A glutamate set between a tyrosine and a glycine is the most distinctive residue of this site: a negative charge among aromatic side chains, on a surface where loops and helices supply most of the contacts. It belongs to a gamma-glutamylcyclotransferase AIG2-like domain-containing protein from an unclassified Reichenbachiella, and the sequence shown may be one domain of that protein.

Target sequence: MNTTQRLFVYGTLLQSHDNPYARLLRANARYLADGIFQGKLYQVDVYPGVLSSADPSHQVHGQVYEFDKANADQVLIQLDAYEGIGPDFSWPHEYVRESASIHCGEKTYTCWVYLYNRRVAEHQWIASGRFI

The binder is a minibinder of 93 residues, built from helices joined by short loops.

Starting binder sequence: MFKRALALAKRASPKILALYAYKYYRETVGDITLLEIWKDARFDEASIILNAYRMGEISEEEAERLLEELSEKYEGLEELLEDVAEYAERVER

This is the structural model for those sequences.
């Protein structure tokens, strides 16, 4: 593994949330920067989801974490489970983890992002792009 | 003991378990937030055991033993997990 791995979070894994999986992330990865994903944030339930967007005016605000190369895969397996991704979960999964460009001021980082994998209604759109 | 909760854990992610607990509490206790579910130490600690079982890191027997130990620490854990599992079964129909 030659690649430093990063994760962009925008929902219940944010620093402001206190659950076992947000704690797992913070214990195993360092906060790198606030970032922006070109996409739309939706209130899919009491938790959010994002879809990518071709419109550069669509912004989702979040945080970028950077993993130690040695532990990234094992932590991501646990975070995948939290998001309902894995061989034991019924297809199609509610989220998929994909690579995306995240803008952090003048820098752009390639990060993993949990993208929503189901239909959304436009009335669920959180126009501010920020989950609280 | 805990059989329904263990069965639920095999088919629901930790996020979905939290969602079921949240919705159960909203129906029975009233207005709460998702963050408030995780402030319930019984649910927080039980979810770790349930996820370890779901991922195959511990056996069903070990998961039952750990949940029994946790129920000695926290009153009402067995009822909580039973109620959440029953709620989940009802809405999944």
């Amino acid at each position: 593994m030659n690649t430093t791995q990063r994760l962009f979070v925008y929902g219940t894994l944010l620093q402001s949330h206190d659950n076992p999986y947000a704690r797992l992330l913070r214990a195993n990865a360092r906060y790198l920067a606030d970032g922006i994903f070109q996409g739309k944030l939706y209130q899919v339930d009491v938790y959010p989801g994002v879809l990518s967007s071709a419109d550069p005016s669509h912004q989702v605000h979040g945080q970028v974490y950077e993993f130690d190369k040695a532990n990234a895969d094992q932590v991501l397996i646990q975070l995948d489970a939290y998001e309902g991704i894995g061989p034991d979960f019924s297809w199609p999964h509610e989220y998929v983890r994909e690579s995306a460009s995240i803008h952090c001021g003048e820098k752009t980082y390639t990060c993993w992002v949990y993208l929503y994998n189901r239909r959304v209604a436009e009335h669920q759109w959180i126009a501010s792009g920020r989950f609280i | 003991m805990f059989k329904r909760a263990l069965a639920l854990a095999k088919r629901a992610s930790p996020k979905i378990l939290a969602l079921y607990a949240y919705k159960y509490y909203r129906e029975t206790v009233g207005d709460i937030t998702l963050l408030e579910i995780w402030k319930d130490a019984r649910f927080d600690e039980a979810s770790i055991i349930l996820n370890a079982y779901r991922m195959g890191e511990i056996s069903e027997e070990e998961a039952e033993r750990l949940l029994e130990e946790l129920s000695e620490k926290y009153e009402g854990l067995e009822e909580l997990l039973e109620d959440v599992a029953e709620y989940a079964e009802r809405v999944e129909r």

Nothing here has been measured at the bench: the structures, the contacts and every verdict on binding are computed predictions. The glutamate is the target's Glu83, with Tyr82 and Gly84 on either side. In the starting model, helix 2 of the binder faces it with Lys15, while the binder's Pro14 lies against the target's Tyr21 and Tyr82. Helix 3 covers the target's His17, Asn19, Pro20 and Val46 with Leu34, Leu35 and Trp38. Helix 4 brings Asp44 to the target's Arg23 and Asn51 to its Tyr21 and Gln78. Each step below is made on the parent sequence, meaning the best design so far, and is judged against it.

The first step is p.Leu34Phe, on helix 3 of the binder. The substitution is favored by the calculation, and the new sequence becomes the parent sequence. Leu34 sits against the target's Val46 and makes no other steady contact. Phe34 keeps Val46 and also reaches the target's Thr12. The likely reason is size: the larger aromatic side chain covers more of the target's surface than leucine does.

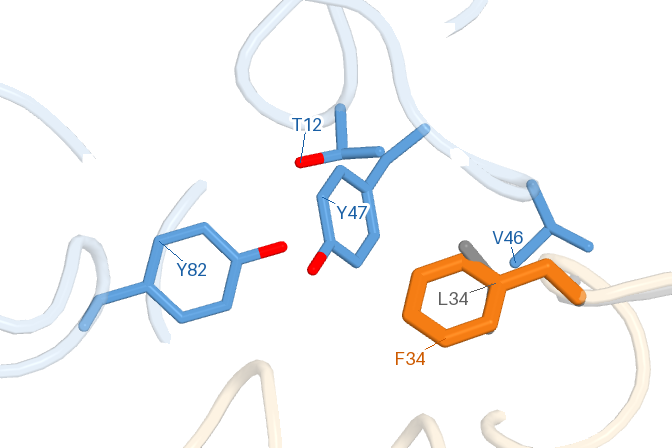
Close-up of p.Leu34Phe, with the old side chain in gray, the new one in orange and the target's Thr12, Val46, Tyr47 and Tyr82 in blue. These views use one predicted model apiece and draw its polar contacts as dashes; only those that persist from model to model count as bonds in the text.

The next step joins two substitutions, p.Pro14Lys + p.Asp44Lys, at the start of helix 2 and on helix 4. Predicted binding is much weaker, and the parent sequence stays as it is. Before the change, the binder's Pro14 packs against the target's Tyr21, Ala81 and Tyr82, and its Asp44 touches Pro20 and forms a salt bridge with Arg23. Neither new lysine is placed with any confidence by the model, so their contacts can't be read. A plausible contributor is charge, since a lysine at position 44 replaces an attraction to the target's Arg23 with a repulsion. The two changes are not separated here, so the loss can't be divided between them.

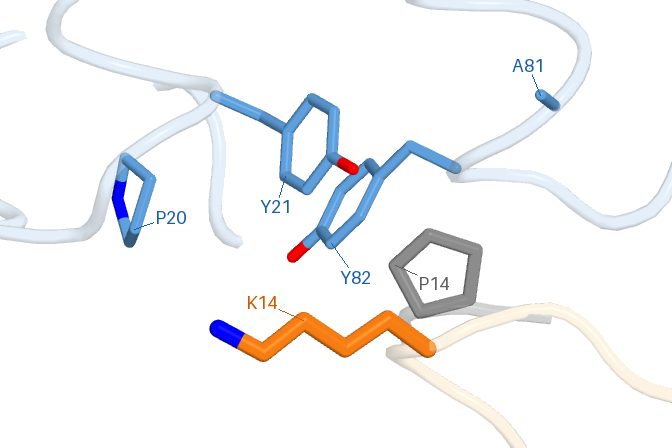
Close-up of p.Pro14Lys, with the target's Pro20, Tyr21, Ala81 and Tyr82 drawn.

Another pair follows: p.Ser13Pro + p.Asp44Ile, the first in the loop ahead of helix 2 and the second on helix 4. The double mutant underperforms the parent sequence in silico and is set aside. The binder's Ser13 packs against the target's Phe89, and Pro13 holds that contact while adding Gly84. Asp44, by contrast, gives up both Pro20 and the salt bridge with Arg23, and Ile44 finds no steady partner. The binder's Ile48, one turn further along helix 4, also loses its contact with the target's Pro20. The lost charge pair probably matters, because isoleucine has nothing to offer an arginine, but the pair was only tested together.

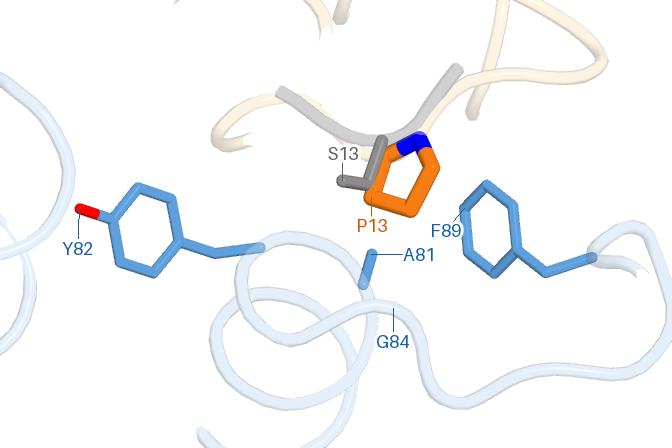
Close-up of p.Ser13Pro, with the target's Ala81, Tyr82, Gly84 and Phe89 drawn.

Next come p.Ile16Val + p.Phe34Ile, on helices 2 and 3. By the model, this version is far less likely to bind, and the parent sequence is kept. At position 16 little changes: isoleucine and valine alike only graze the target's Tyr47 and Glu94. At position 34, the phenylalanine touches the target's Thr12 and Val46, whereas Ile34 keeps Val46 alone. The smaller side chain at position 34 may explain part of the drop, though the contacts don't account for its size, and the substitutions are not tested apart.

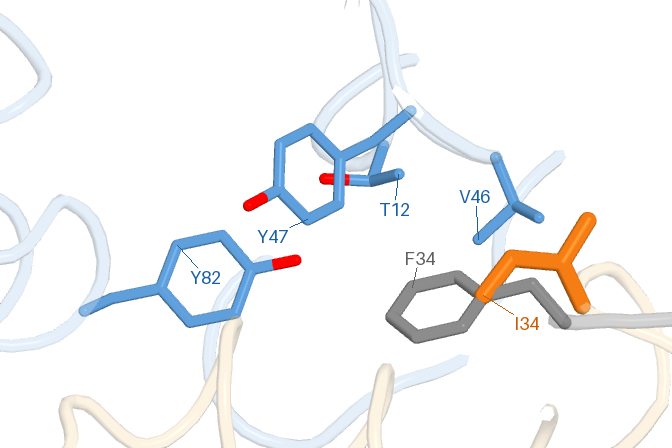
Close-up of p.Phe34Ile, with the target's Thr12, Val46, Tyr47 and Tyr82 drawn.

p.Ile16Lys returns to position 16 on helix 2, this time alone. It leaves predicted binding about level, and the parent sequence remains. Ile16 has only loose contact with the target's Tyr47 and Glu94. Lys16 does not settle into a salt bridge with that glutamate; the model instead puts its positive charge near the target's Arg118, a like charge. An edge position with so little contact to lose probably has little influence either way.

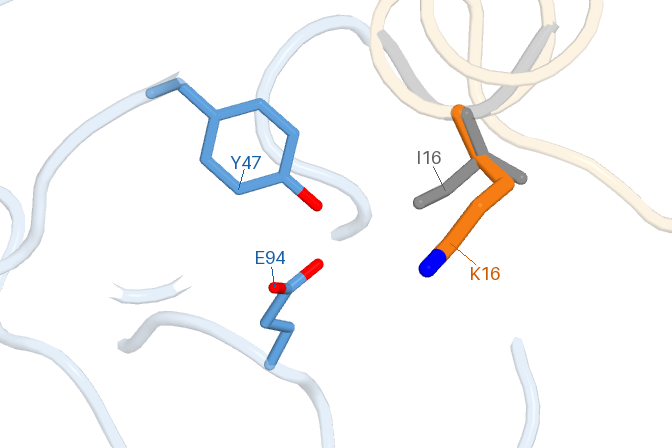
Close-up of p.Ile16Lys, with the target's Tyr47 and Glu94 drawn.

p.Glu57Asp shortens an acidic side chain in the loop after helix 4. The calculation sees no real difference, so the parent sequence is unchanged. The binder's Glu57 hydrogen-bonds to the target's Gln78, while Asp57, with the same charge on a shorter side chain, only just meets it. That the loss of this hydrogen bond costs nothing visible suggests it contributes little to the predicted binding.

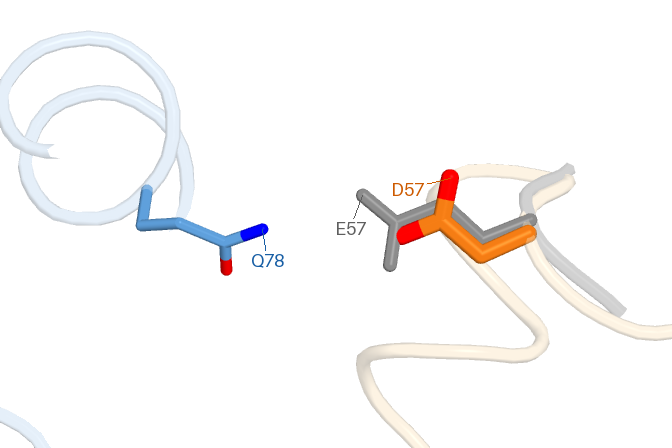
Close-up of p.Glu57Asp, with the target's Gln78 drawn.

p.Trp38Phe trades one aromatic residue for a smaller one on helix 3. It is disfavored by the calculation, and the tryptophan stays in the parent sequence. Both side chains pack against the target's Asn19 and Pro20, and in the new model the binder's Asn51 also touches the target's Tyr21. The list of partners therefore doesn't reveal the cause. Size offers a cautious explanation: phenylalanine has less surface to lay over the same two residues.

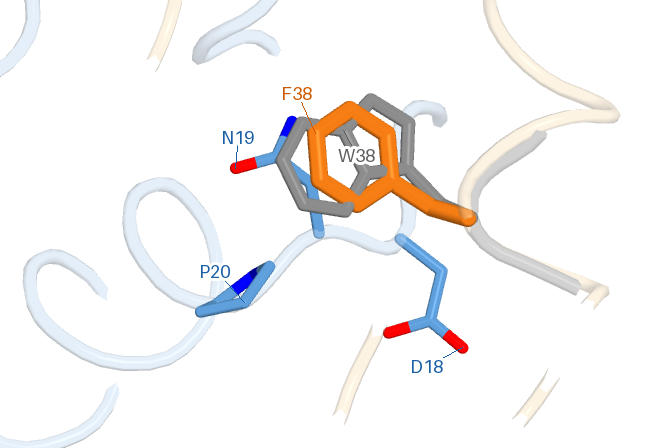
Close-up of p.Trp38Phe, with the target's Asp18, Asn19 and Pro20 drawn.

p.Ala12Ser adds a small polar group in the loop before helix 2. By the model, the result is neither more nor less likely to bind, and the parent sequence carries on. Alanine and serine both lie at the margin of the target's Phe89, with no firm contact. Elsewhere, the binder's Asn51 gains contact with the target's Tyr21, without any visible benefit. The position appears too far out for so small a change to matter.

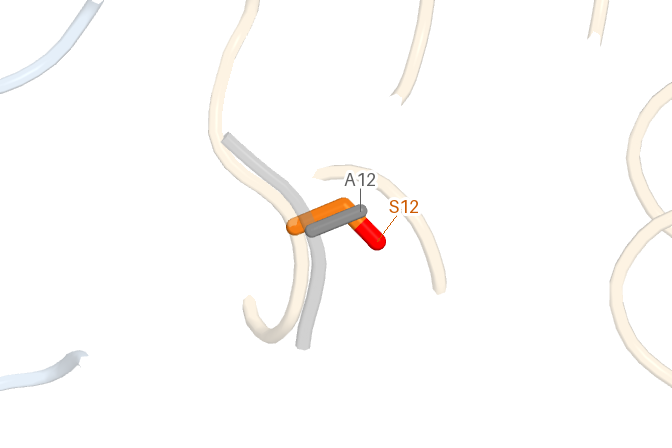
Close-up of p.Ala12Ser, where no target residue is close enough to be drawn.

p.Pro14Met revisits the first turn of helix 2, now as a single substitution. Predicted binding is weaker, and the proline is retained. The binder's Pro14 rests against the target's Tyr21, Ala81 and Tyr82; Met14 keeps the two tyrosines but lets go of Ala81. Methionine is greasy enough for this spot, so polarity is not the problem. Its flexibility may be, since a long, mobile side chain must be held still where the compact, rigid proline already is.

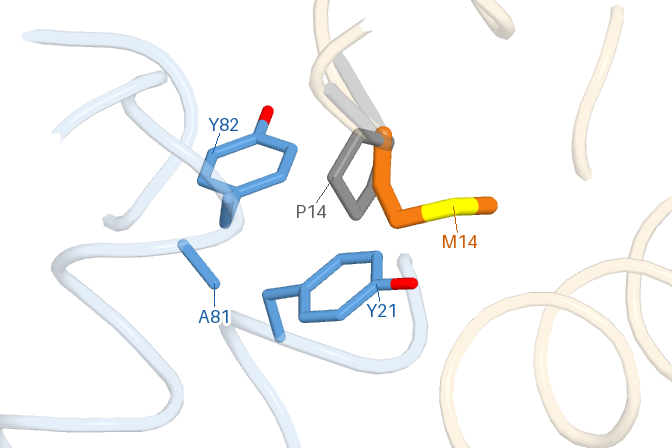
Close-up of p.Pro14Met, with the target's Tyr21, Ala81 and Tyr82 drawn.

p.Ala12Tyr puts a large aromatic residue where the smaller serine was tried. Its predicted binding is about equal to that of the parent sequence, which is kept. Despite its size, Tyr12 comes no closer to the target's Phe89 than alanine does. The rest of the interface shifts somewhat: the binder's Asn51 gains contact with the target's Tyr21 but gives up its hydrogen bond to Gln78, Glu57 loses its own bond to Gln78, and the binder's Arg93 comes near the target's Arg118, a like charge. A side chain that mostly misses the target has little to add, whatever its bulk.

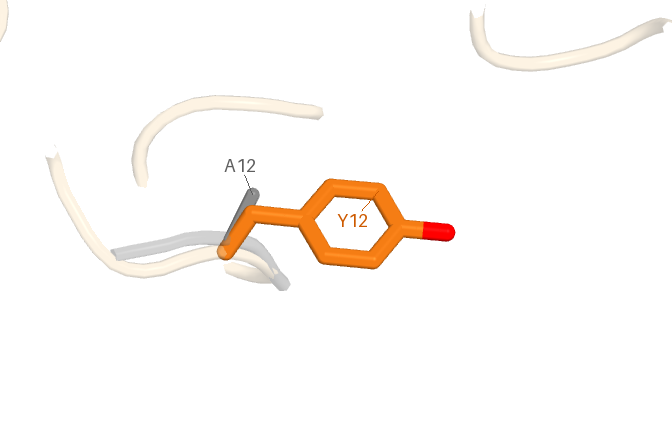
Close-up of p.Ala12Tyr, where no target residue is close enough to be drawn.

p.Leu35Gln exchanges a hydrophobic side chain for a polar one on helix 3. The substitution is predicted to improve binding and enters the parent sequence. The binder's Leu35 packs against the target's His17. Gln35 keeps that packing and adds hydrogen bonds, one to His17 and one from its side chain to the backbone of the target's Ser16. The gain probably comes from polarity, as glutamine can satisfy polar groups in this loop that leucine can't.

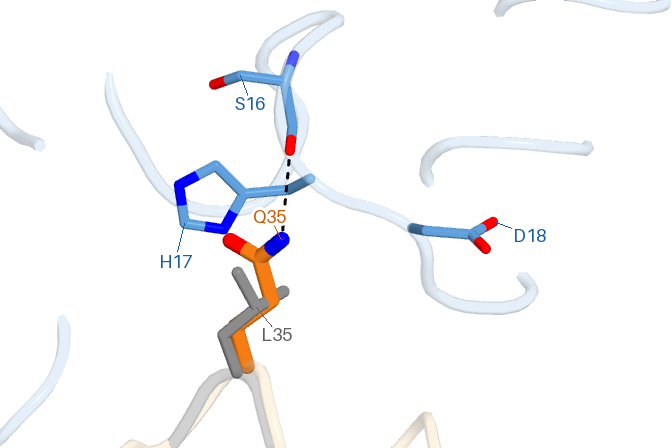
Close-up of p.Leu35Gln, with the target's Ser16, His17 and Asp18 drawn.

p.Ile16Lys is tried again, now on the parent sequence that carries Gln35. The calculation once more finds the two about the same, and Ile16 stays. The isoleucine still only skims the target's Tyr47 and Glu94, and this time Lys16 has no steady contact with the target at all. The repeat agrees with the earlier reading of a tolerant edge position, where a charge finds no dependable partner.

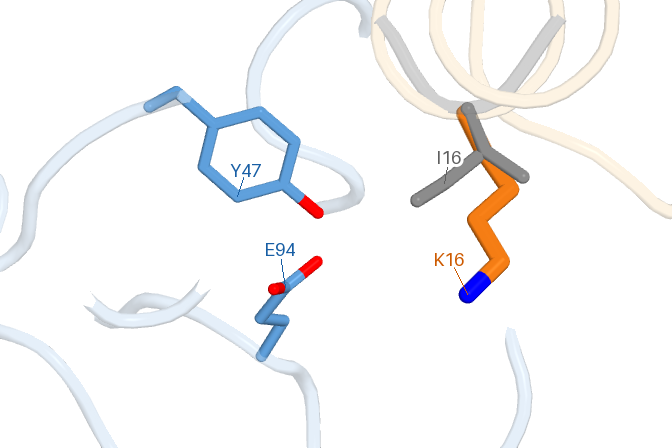
Close-up of p.Ile16Lys on the newer parent sequence, with the target's Tyr47 and Glu94 drawn.

p.Leu19His + p.Gln35Trp changes helices 2 and 3 together. The combination is strongly disfavored by the calculation, and the parent sequence holds. The binder's Leu19 packs against the target's Asp45 and Tyr47; His19 keeps both and adds a hydrogen bond to Asp45. Trp35, however, loses the hydrogen bonds that Gln35 makes to Ser16 and His17, and is left with slight contact to the target's His17 and Ile132. Two salt bridges also vanish, from the binder's Lys23 to Asp45 and from its Arg54 to Asp88. Losing so many polar and charged contacts is a likely cause, but which substitution sets it off is not resolved.

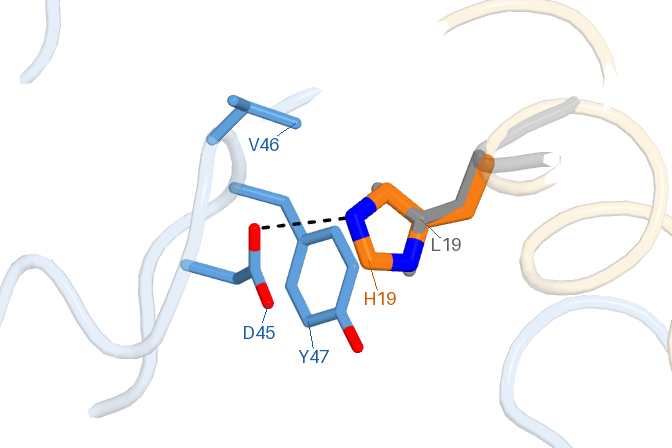
Close-up of p.Leu19His, with the target's Asp45, Val46 and Tyr47 drawn.

p.Tyr22Lys replaces an aromatic residue with a charged one on helix 2. It is predicted to impair binding, so Tyr22 remains in the parent sequence. Both side chains pack against the target's Val46, and no other contact changes in the model. The difference may lie in the quality of that packing: valine is hydrophobic, and a tyrosine ring suits it better than a lysine chain that ends in a charge.

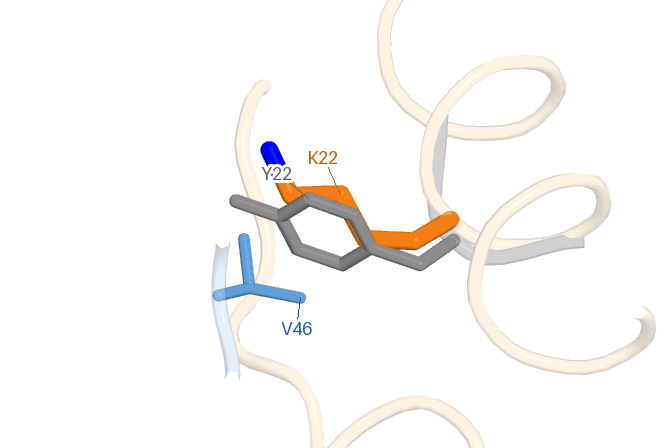
Close-up of p.Tyr22Lys, with the target's Val46 drawn.

p.Ser47Val + p.Leu80Met pairs a change on helix 4 with one on helix 6. This version outperforms the parent sequence in silico and replaces it. The contacts say little about why. The binder's Ser47 brushes the target's Pro20, and Val47 brushes Tyr21 instead. Position 80 has no steady contact with the target before or after. Valine's greasier surface may suit the neighborhood of a proline and a tyrosine, but the share of each substitution is unknown.

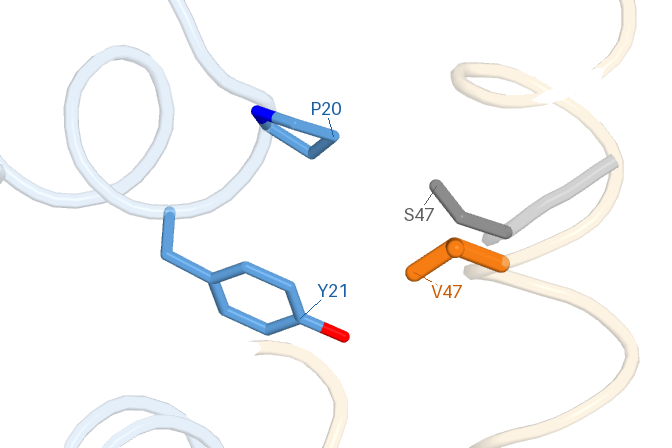
Close-up of p.Ser47Val, with the target's Pro20 and Tyr21 drawn.

p.Lys15Ala cuts back the helix 2 residue that faces the target's Glu83. Predicted binding is far weaker, and the lysine is kept. Lys15 packs against the target's Tyr47 and Tyr82 and forms a salt bridge with Glu83. Ala15 retains only the contact with Tyr82. The loss of the charge pair is a probable cause, with the lost reach to Tyr47 perhaps adding to it.

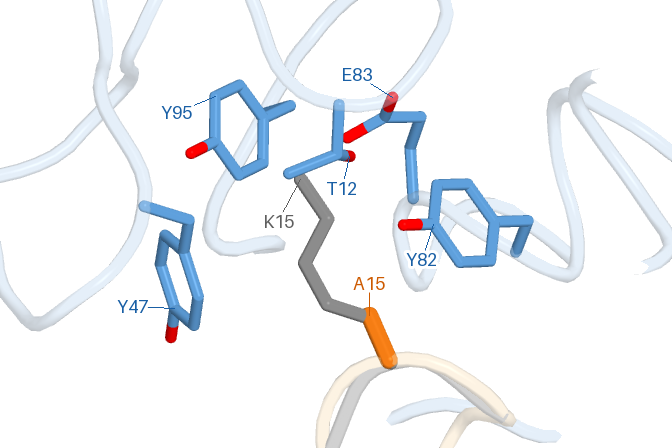
Close-up of p.Lys15Ala, with the target's Thr12, Tyr47, Tyr82, Glu83 and Tyr95 drawn.

p.Lys15Phe fills the same position with an aromatic ring. This too does far worse than the parent sequence in the predictions, and Lys15 stays. Phe15 still packs against the target's Tyr47 and Tyr82, so the greasy part of the contact survives, but the salt bridge with Glu83 is gone. The binder's Leu19 also loses touch with the target's Asp45. Since bulk alone does not rescue the position, the positive charge seems to be what counts.

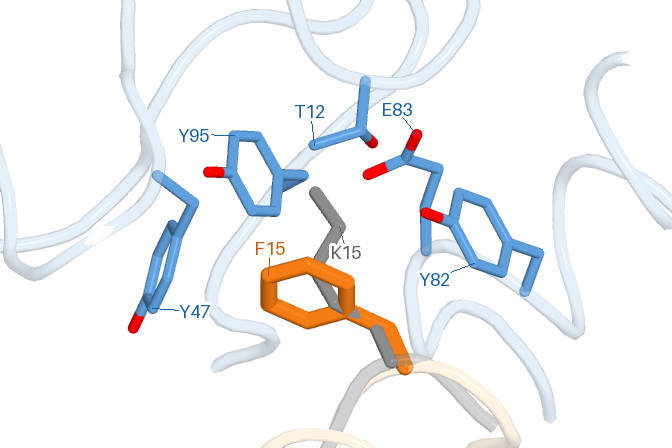
Close-up of p.Lys15Phe, with the target's Thr12, Tyr47, Tyr82, Glu83 and Tyr95 drawn.

p.Leu19Ala + p.Arg54Phe alters helices 2 and 4 at once. By the model, the double mutant is much less likely to bind, and the parent sequence is retained. Ala19 still meets the target's Tyr47 but no longer Asp45. Phe54 packs against the target's Asp88 and Phe89, as Arg54 does, yet can't form the arginine's salt bridge with Asp88. The binder's Asn51 loses its hydrogen bond to Gln78. There are gains as well: the side chain of Ser13 bonds to the backbone of the target's Tyr82, and Lys15 reaches Tyr95. They evidently don't compensate. The missing charge at position 54 is a reasonable suspect, though the two substitutions are not told apart.

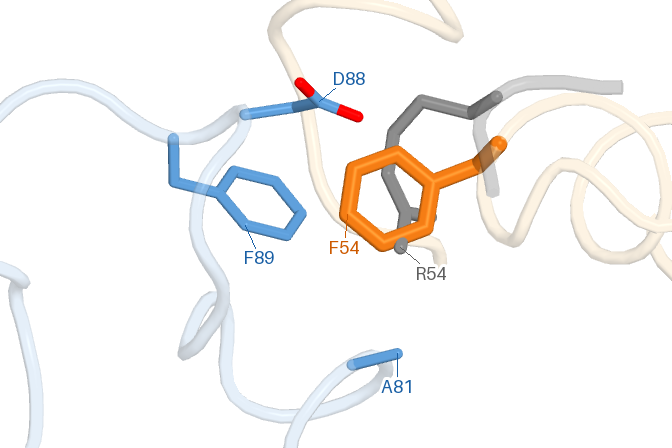
Close-up of p.Arg54Phe, with the target's Ala81, Asp88 and Phe89 drawn.

The best design overall is therefore the parent sequence that carries p.Leu34Phe + p.Leu35Gln + p.Ser47Val + p.Leu80Met. The calculation favors it by a wide margin over the starting sequence.

Final binder sequence: MFKRALALAKRASPKILALYAYKYYRETVGDITFQEIWKDARFDEAVIILNAYRMGEISEEEAERLLEELSEKYEGLEEMLEDVAEYAERVER

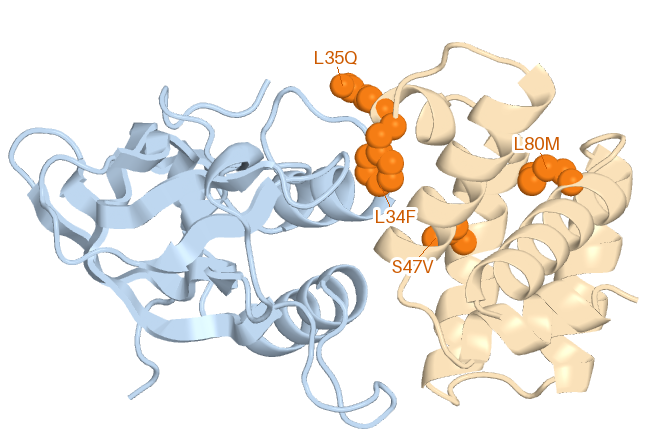
The whole final complex, with the target in pale blue, the binder in pale orange and the side chains that differ from the start shown as orange spheres.

Taken together, the predictions favor a binder that answers this target's charges and covers its greasy patches with side chains of the right shape. The clearest demand is at position 15, where a lysine pairs with the target's Glu83 while lying along Tyr47 and Tyr82; neither a small nor an aromatic replacement holds up. Position 34 favors phenylalanine against Thr12 and Val46, and position 35 favors glutamine, which can both pack and hydrogen-bond at the Ser16 and His17 loop. Position 38 is best left as tryptophan over Asn19 and Pro20, position 22 as tyrosine over Val46, and position 14 as proline beside the two tyrosines.

Other lessons carry more doubt, because the substitutions came in pairs. An acid at position 44 facing Arg23, an arginine at position 54 facing Asp88 and a leucine at position 19 near Asp45 and Tyr47 all look worth keeping, as every combination that removes one is predicted to bind less well. Valine at position 47 is promising, but only alongside methionine at position 80. Positions 12 and 16 sit at the edge and tolerate the single changes tried there, so they offer little leverage. What the predictions advise against is giving up a charge pair for bulk, or judging a substitution by its list of contacts alone: several keep the same partners and still fare worse.